The target was the laminin EGF-like domain of mouse stabilin-1, a scavenger receptor. Its sequence: INCHACPGGPRSPCSDHGVCLDGIRGSGQCNCHPGFAGTACELCAPGAFGPQCQACRCTQHGRCDE

The starting design was an 82-residue minibinder: SRRRRLIEEAAERWAPWFANVFELQHGRPLSPEEVRRFRERLAANPGDEEALREIYEAISGDERDARIFARAFYEYVAALLQ

The predicted pose of the binder on its target:
């Protein structure tokens, strides 16, 4: 039986920013899309910003063009 | 061009993510060739959400994850190109 509630809830698993591992070998945990973090993929990963959690395209000084 | 380079970088970032998720969900790894083909198809279709959905669904068999992925990759690339 693989009817586990995924983080973020059944209607919006992983906050729509990841894949919930609910297959044959899944644990019901989220694998977040690039740039997202948190148990339900609700946060930006370190170095990511904005509503799509886009990584900055940094220069040598860490400036962001995004 | 810069636009094409950014699109290729996005595909290079997202394809390994997909390969990892696929392996965890299905218990088998994608071959390096399968990963390369997926990456190339992402780079060829960055603004075509339906094509992106079809690409993901053809491999994963999961319509919901494919729809969510397609929107996410589309939006990721759009943000890069602003």
């Amino acid at each position: 039986i693989n009817c586990h509630a995924c983080p973020g809830g059944p209607r919006s698993p992983c906050s729509d920013h990841g894949v919930c591992l609910d297959g044959i070998r899944g644990s019901g945990q989220c694998n977040c899309h690039p740039g997202f973090a948190g148990t339900a993929c609700e946060l930006c990963a370190p170095g990511a910003f904005g509503p799509q959690c886009q990584a900055c395209r940094c220069t040598q000084h860490g400036r962001c063009d995004e | 061009s810069r636009r094409r380079r950014l699109i290729e970088e996005a595909a290079e970032r997202w394809a390994p993510w997909f390969a990892n998720v696929f392996e965890l969900q299905h218990g088998r790894p994608l071959s390096p060739e399968e990963v390369r083909r997926f990456r190339e198809r992402l780079a060829a279709n960055p603004g075509d959400e339906e094509a992106l959905r079809e690409i993901y669904e053809a491999i994963s068999g999961d319509e919901r994850d494919a729809r969510i992925f397609a929107r996410a990759f589309y939006e990721y690339v759009a943000a890069l190109l602003q």

The site ran from a largely hydrophobic strand patch (target V19, L21, N31 and C32), across loop residues H33 and P34, to a polar stretch around Q54 and R57. Binder helices 1 and 4 covered it, with helix 4 also reaching target R11, P13 and D16. All structures and binding changes were computed, and none was measured in the lab. Each round made substitutions in the parent sequence, meaning the best binder so far.

Round 1 introduced V21D/Q25E/A72L. In helix 1, V21 had rested against target V19 and N31, and Q25 against target L21; A72 in helix 4 had met target H33. The variant was predicted to engage the target less strongly than the parent sequence did. No reliable pose emerged. Carboxylates may have suited the hydrophobic strands poorly, though the bulkier leucine could also have contributed.

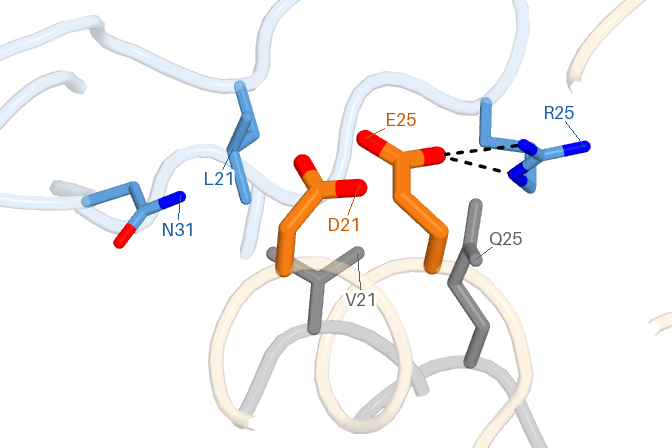
Q25E and V21D near target L21, R25 and N31, with the old binder overlaid on the new pose, old side chains gray, new ones orange and target residues blue. Each close-up shows one of several predicted models, with close polar atoms joined by dashes; only those that persist from model to model count as bonds in the text.

Round 2 tried W14F/D65E. The tryptophan in helix 1 had covered target H33 and P34, and the aspartate in helix 4 had touched target V19. The variant lost predicted affinity. Its placement was uncertain, but a smaller ring might have covered that loop less fully.

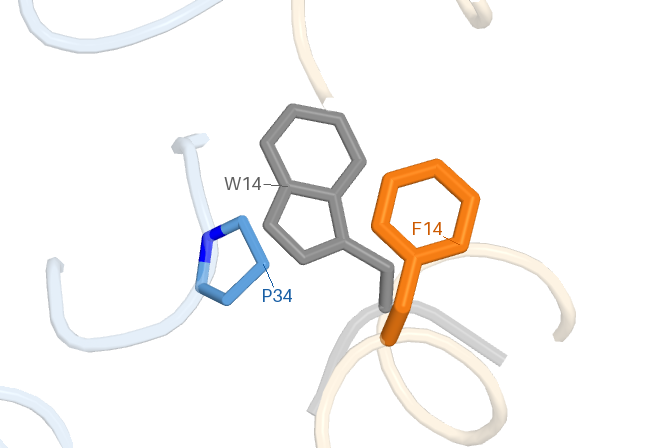
W14F beside target P34, with the old binder overlaid on the new pose.

Round 3 made R13Y/W17F in helix 1. R13 had leaned on target P34, while W17 had spanned target V19, C32, H33 and P34 and hydrogen-bonded to the C32 backbone. With these substitutions, the modelled complex was weaker. New contacts could not be assigned. Phenylalanine lacks the indole NH donor, which offered one possible explanation.

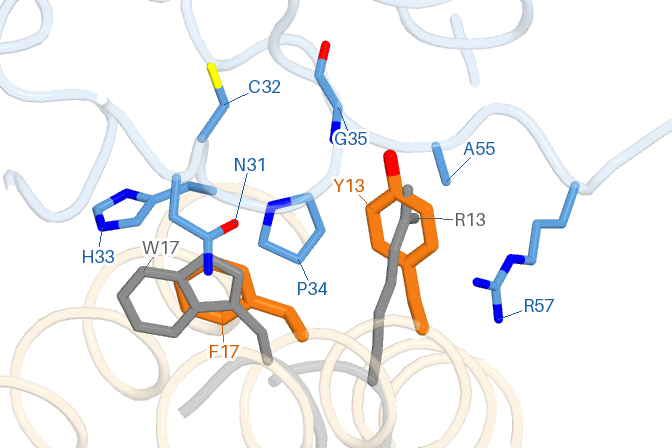
W17F and R13Y near target C32, H33 and P34.

Round 4 put R64H/F69Q into helix 4. R64 had touched target P13 and hydrogen-bonded to the target R11 backbone; F69 had grazed target H33. Set against the parent sequence, the variant was predicted to bind more weakly. Its pose was unresolved, although histidine may have lacked arginine's reach.

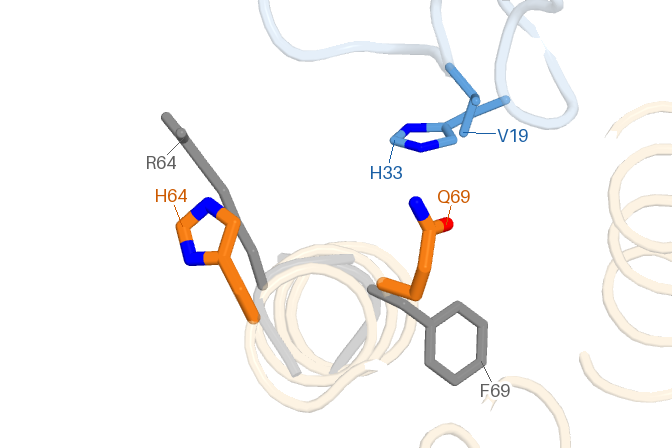
R64H and F69Q with target V19 and H33, the old binder superimposed on the new pose.

Round 5 changed the same helix with A70G/A72S/E75L. A70 had no lasting target contact, A72 had met target H33, and E75 had brushed target Q52. Relative to the parent sequence, computed binding improved, and all three substitutions were carried forward. L75 now lay against target Q52, S72 skimmed target D16, H33 and Q52, and G70 stayed out of contact. Leucine packing along the glutamine side chain was a plausible cause, but was not tested alone.

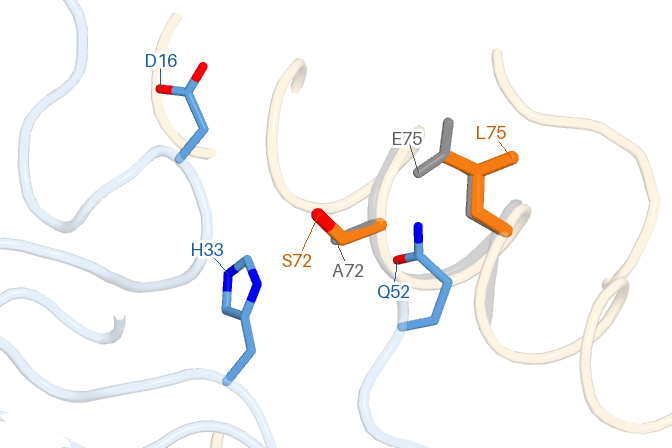
A72S and E75L with target D16, H33 and Q52.

Round 6 replaced two aromatics through W14M/Y76A. W14 had covered target H33 and P34, and Y76 in helix 4 had lain against target Q54. This variant was predicted to engage the target far less strongly than the parent sequence. It had no dependable pose. Removing both rings probably took packing surface from both contact helices at once.

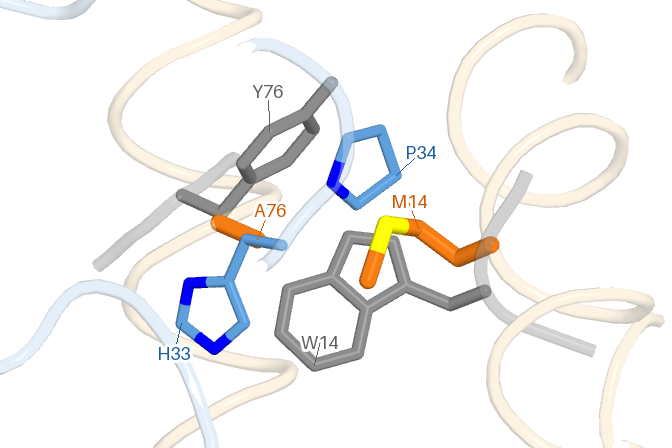
Y76A and W14M with target H33 and P34, the old binder overlaid on the new pose.

Round 7 tested L24H/Y56F. L24 in helix 1 had sat against target L21, and Y56 in helix 3 had just reached target V19. The variant lost much of its predicted affinity and could not be placed reliably. A polar imidazole may have been a poor replacement in a leucine-to-leucine contact, though the lost tyrosine hydroxyl could also have mattered.

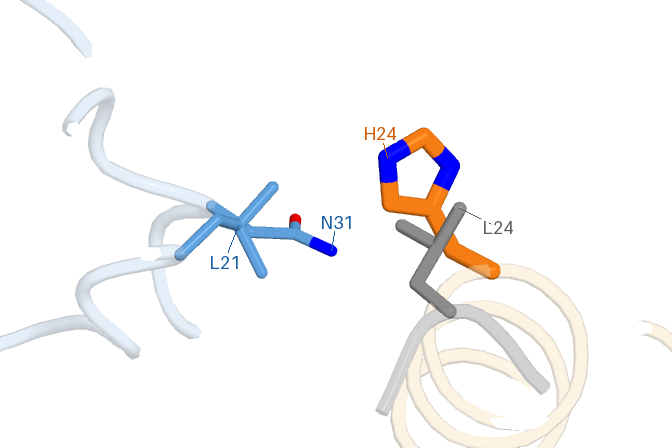
L24H near target L21 and N31.

Round 8 brought in R13M/L80Q. R13 had contacted target P34, and L80, near the end of helix 4, had contacted target Q54. With this pair, the computed complex was weaker. Its geometry was too uncertain to show which substitution was responsible, but glutamine would have made the helix 4 contact more polar.

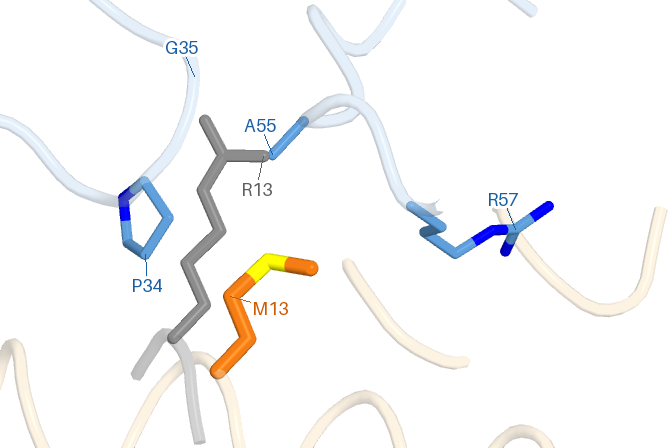
R13M with target P34, G35, A55 and R57.

Round 9 made P46A/I59Y, in a loop and helix 3 respectively, where neither residue had steadily touched the target. Compared with the parent sequence, the variant was predicted to bind more tightly, and both substitutions were kept. The new residues also stayed off the interface, so contacts did not explain the gain.

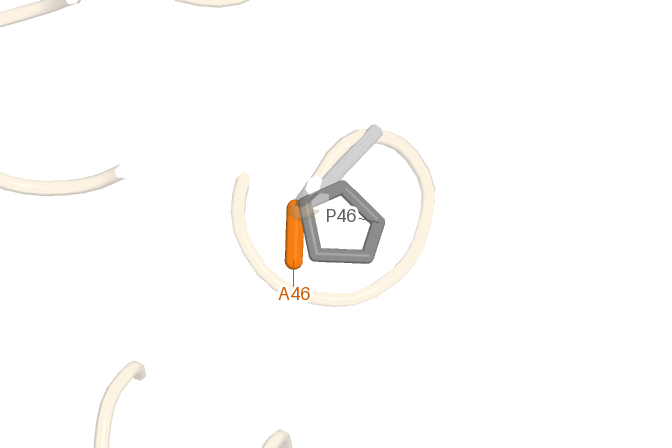
P46A, with no target residue close enough to draw.

Round 10 combined R37S/E57A/Y59I, in helices 2 and 3, at positions without stable target contacts. Predicted binding probably deteriorated relative to the parent sequence, which was retained. The replacements made no steady contacts either, but binder R64 lost its hydrogen bond to the target R11 backbone. Any effect was presumably indirect.

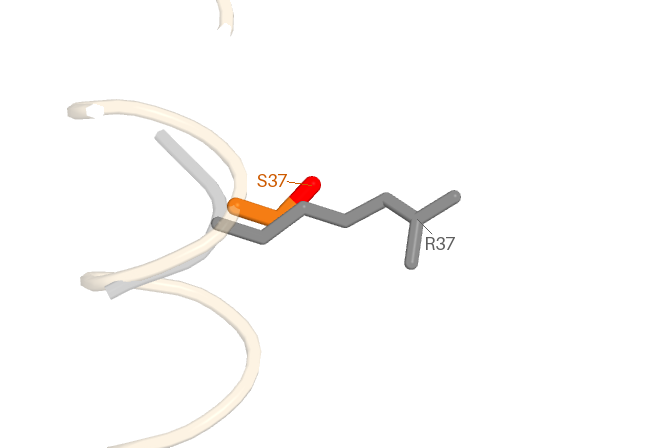
R37S, with no target residue within drawing range.

Round 11 tried R13M/L80V, where the arginine had met target P34 and the leucine target Q54. The variant was predicted to engage the target more strongly than the parent sequence did, and replaced it. Both contacts survived, and binder Y76 gained a hydrogen bond to the target A55 backbone. Since round 8 shared R13M, the contrast suggested that binder position 80 preferred a compact hydrophobic residue to glutamine, although the parent sequences differed.

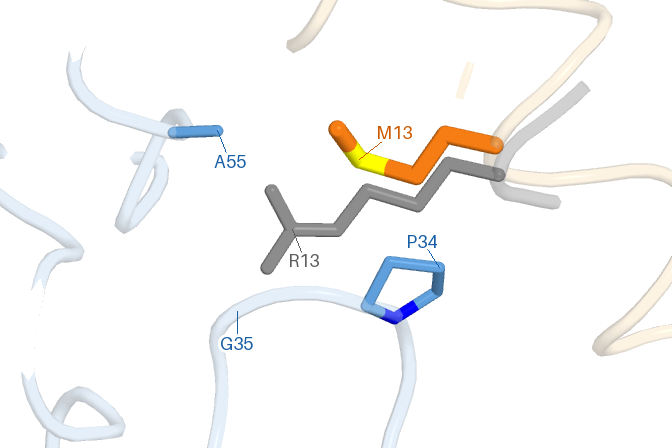
R13M beside target P34, G35 and A55.

Round 12 introduced M13R/G47S. M13 had rested on target P34, while G47 lay in a loop off the interface. The variant roughly kept its predicted affinity and was not adopted. R13 still met target P34, and S47 made no steady contact. Binder Y76 lost its bond to target A55, but binder N20 and the Q82 backbone gained hydrogen bonds to target N31 and R57, respectively, and binder A79 touched target Q54. Either long side chain seemed adequate against the proline, pointing to L80V as the likelier source of the preceding gain.

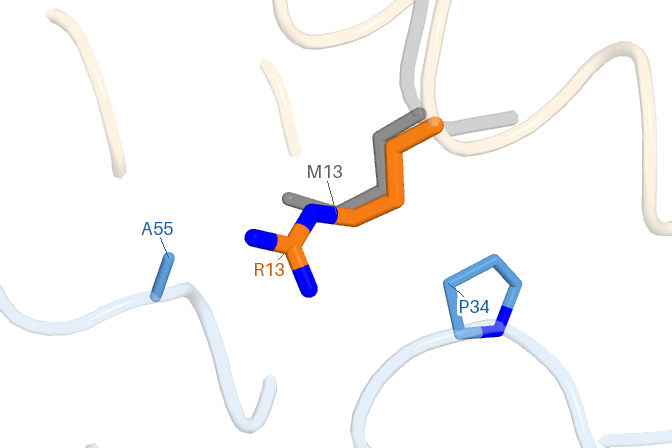
M13R beside target P34 and A55.

Round 13 tested Q25E/D65Q, whose original residues had touched target L21 and V19, respectively. With these substitutions, the modelled complex was weaker. E25 still met target L21, but Q65 only grazed target V19 and L21. New contacts from binder A79 to target Q54 and from the binder Q82 backbone to target R57 did not compensate. Charge beside the leucine, or looser packing on the valine, may have been the cost.

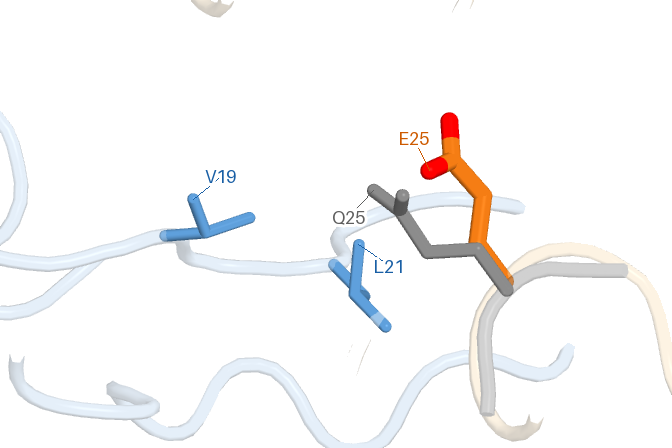
Q25E near target V19 and L21.

Round 14 placed I68N/A79N in helix 4. I68 had lain against target D16, and A79 by then against target Q52. Next to the parent sequence, the variant was a weaker predicted binder. N68 kept its contact, while N79 shifted to target Q54 and hydrogen-bonded to it. Binder R64 and S72 gained hydrogen bonds to the target P10 backbone and H33, respectively, but binder Q25 left target L21 and binder Y76 lost its backbone bond. The added polar contacts may not have repaid these losses and the cost of shedding water.

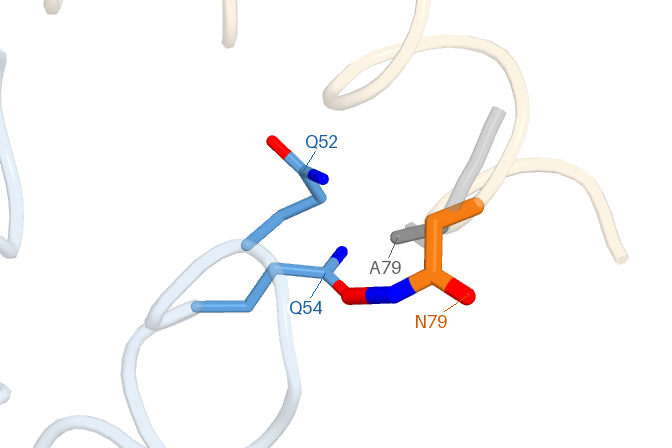
A79N with target Q52 and Q54.

Round 15 made L24N/Y56M/Y76R. L24 had met target L21, Y56 had brushed target V19, and Y76 had lain on target Q54 while bonding to the A55 backbone. Computed binding deteriorated sharply from that of the parent sequence. No trustworthy pose remained. As in rounds 6 and 7, losing the leucine or the interface tyrosine plausibly removed important packing.

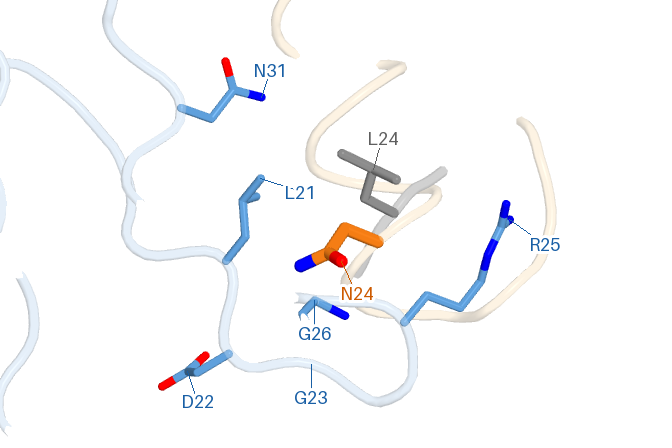
L24N near target L21, D22, G23 and N31.

Round 16 tried W17N/D65F/A79S. W17 had bridged target V19 and C32 through P34, D65 had touched target V19, and A79 target Q52. The variant was predicted to engage the target far less strongly than the parent sequence did. Its contacts could not be established, but asparagine was probably too small to replace the indole's broad surface.

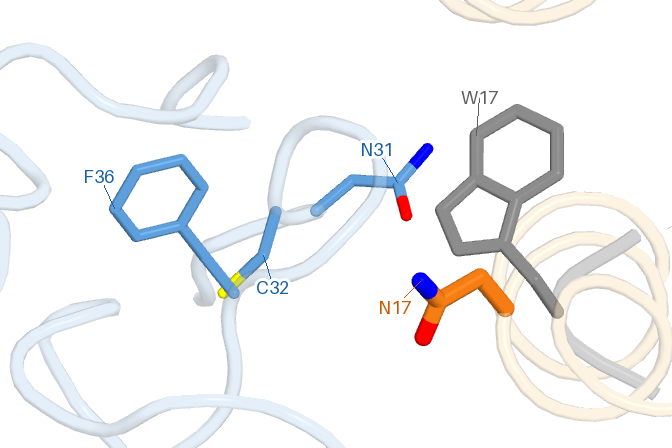
W17N with target N31, C32 and F36, the old binder overlaid on the new pose.

The best design came from round 11 and carried R13M/P46A/I59Y/A70G/A72S/E75L/L80V. Its predicted binding was far better than the starting design's, with moderate confidence in the modelled interface. Its sequence: SRRRRLIEEAAEMWAPWFANVFELQHGRPLSPEEVRRFRERLAANAGDEEALREIYEAYSGDERDARIFGRSFYLYVAAVLQ

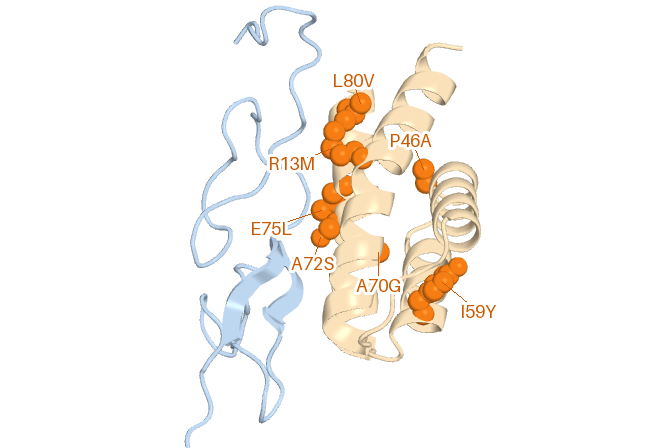
The whole final complex, with the target pale blue, the binder pale orange and side chains that differ from the start as orange spheres.

Overall, the predictions favored large aromatics at the center: binder W14 over target H33 and P34, and binder W17 reaching target V19 and the C32 backbone. They favored aliphatic binder V21 and L24 on the target strands. Along helix 4, the preferred set was I68 against target D16, L75 and a small A79 against target Q52, and Y76 and V80 against target Q54, with the tyrosine also bonding to the target A55 backbone. Binder position 13 accepted methionine or arginine. Binder E9 kept its salt bridge to target R57 but was never varied.

The predictions disfavored variants that shrank the interface aromatics, replaced binder D65, added charge beside target L21, or traded hydrophobic contacts for polar ones, even where hydrogen bonds were gained. Because substitutions always came in groups, each single-position preference remained an inference.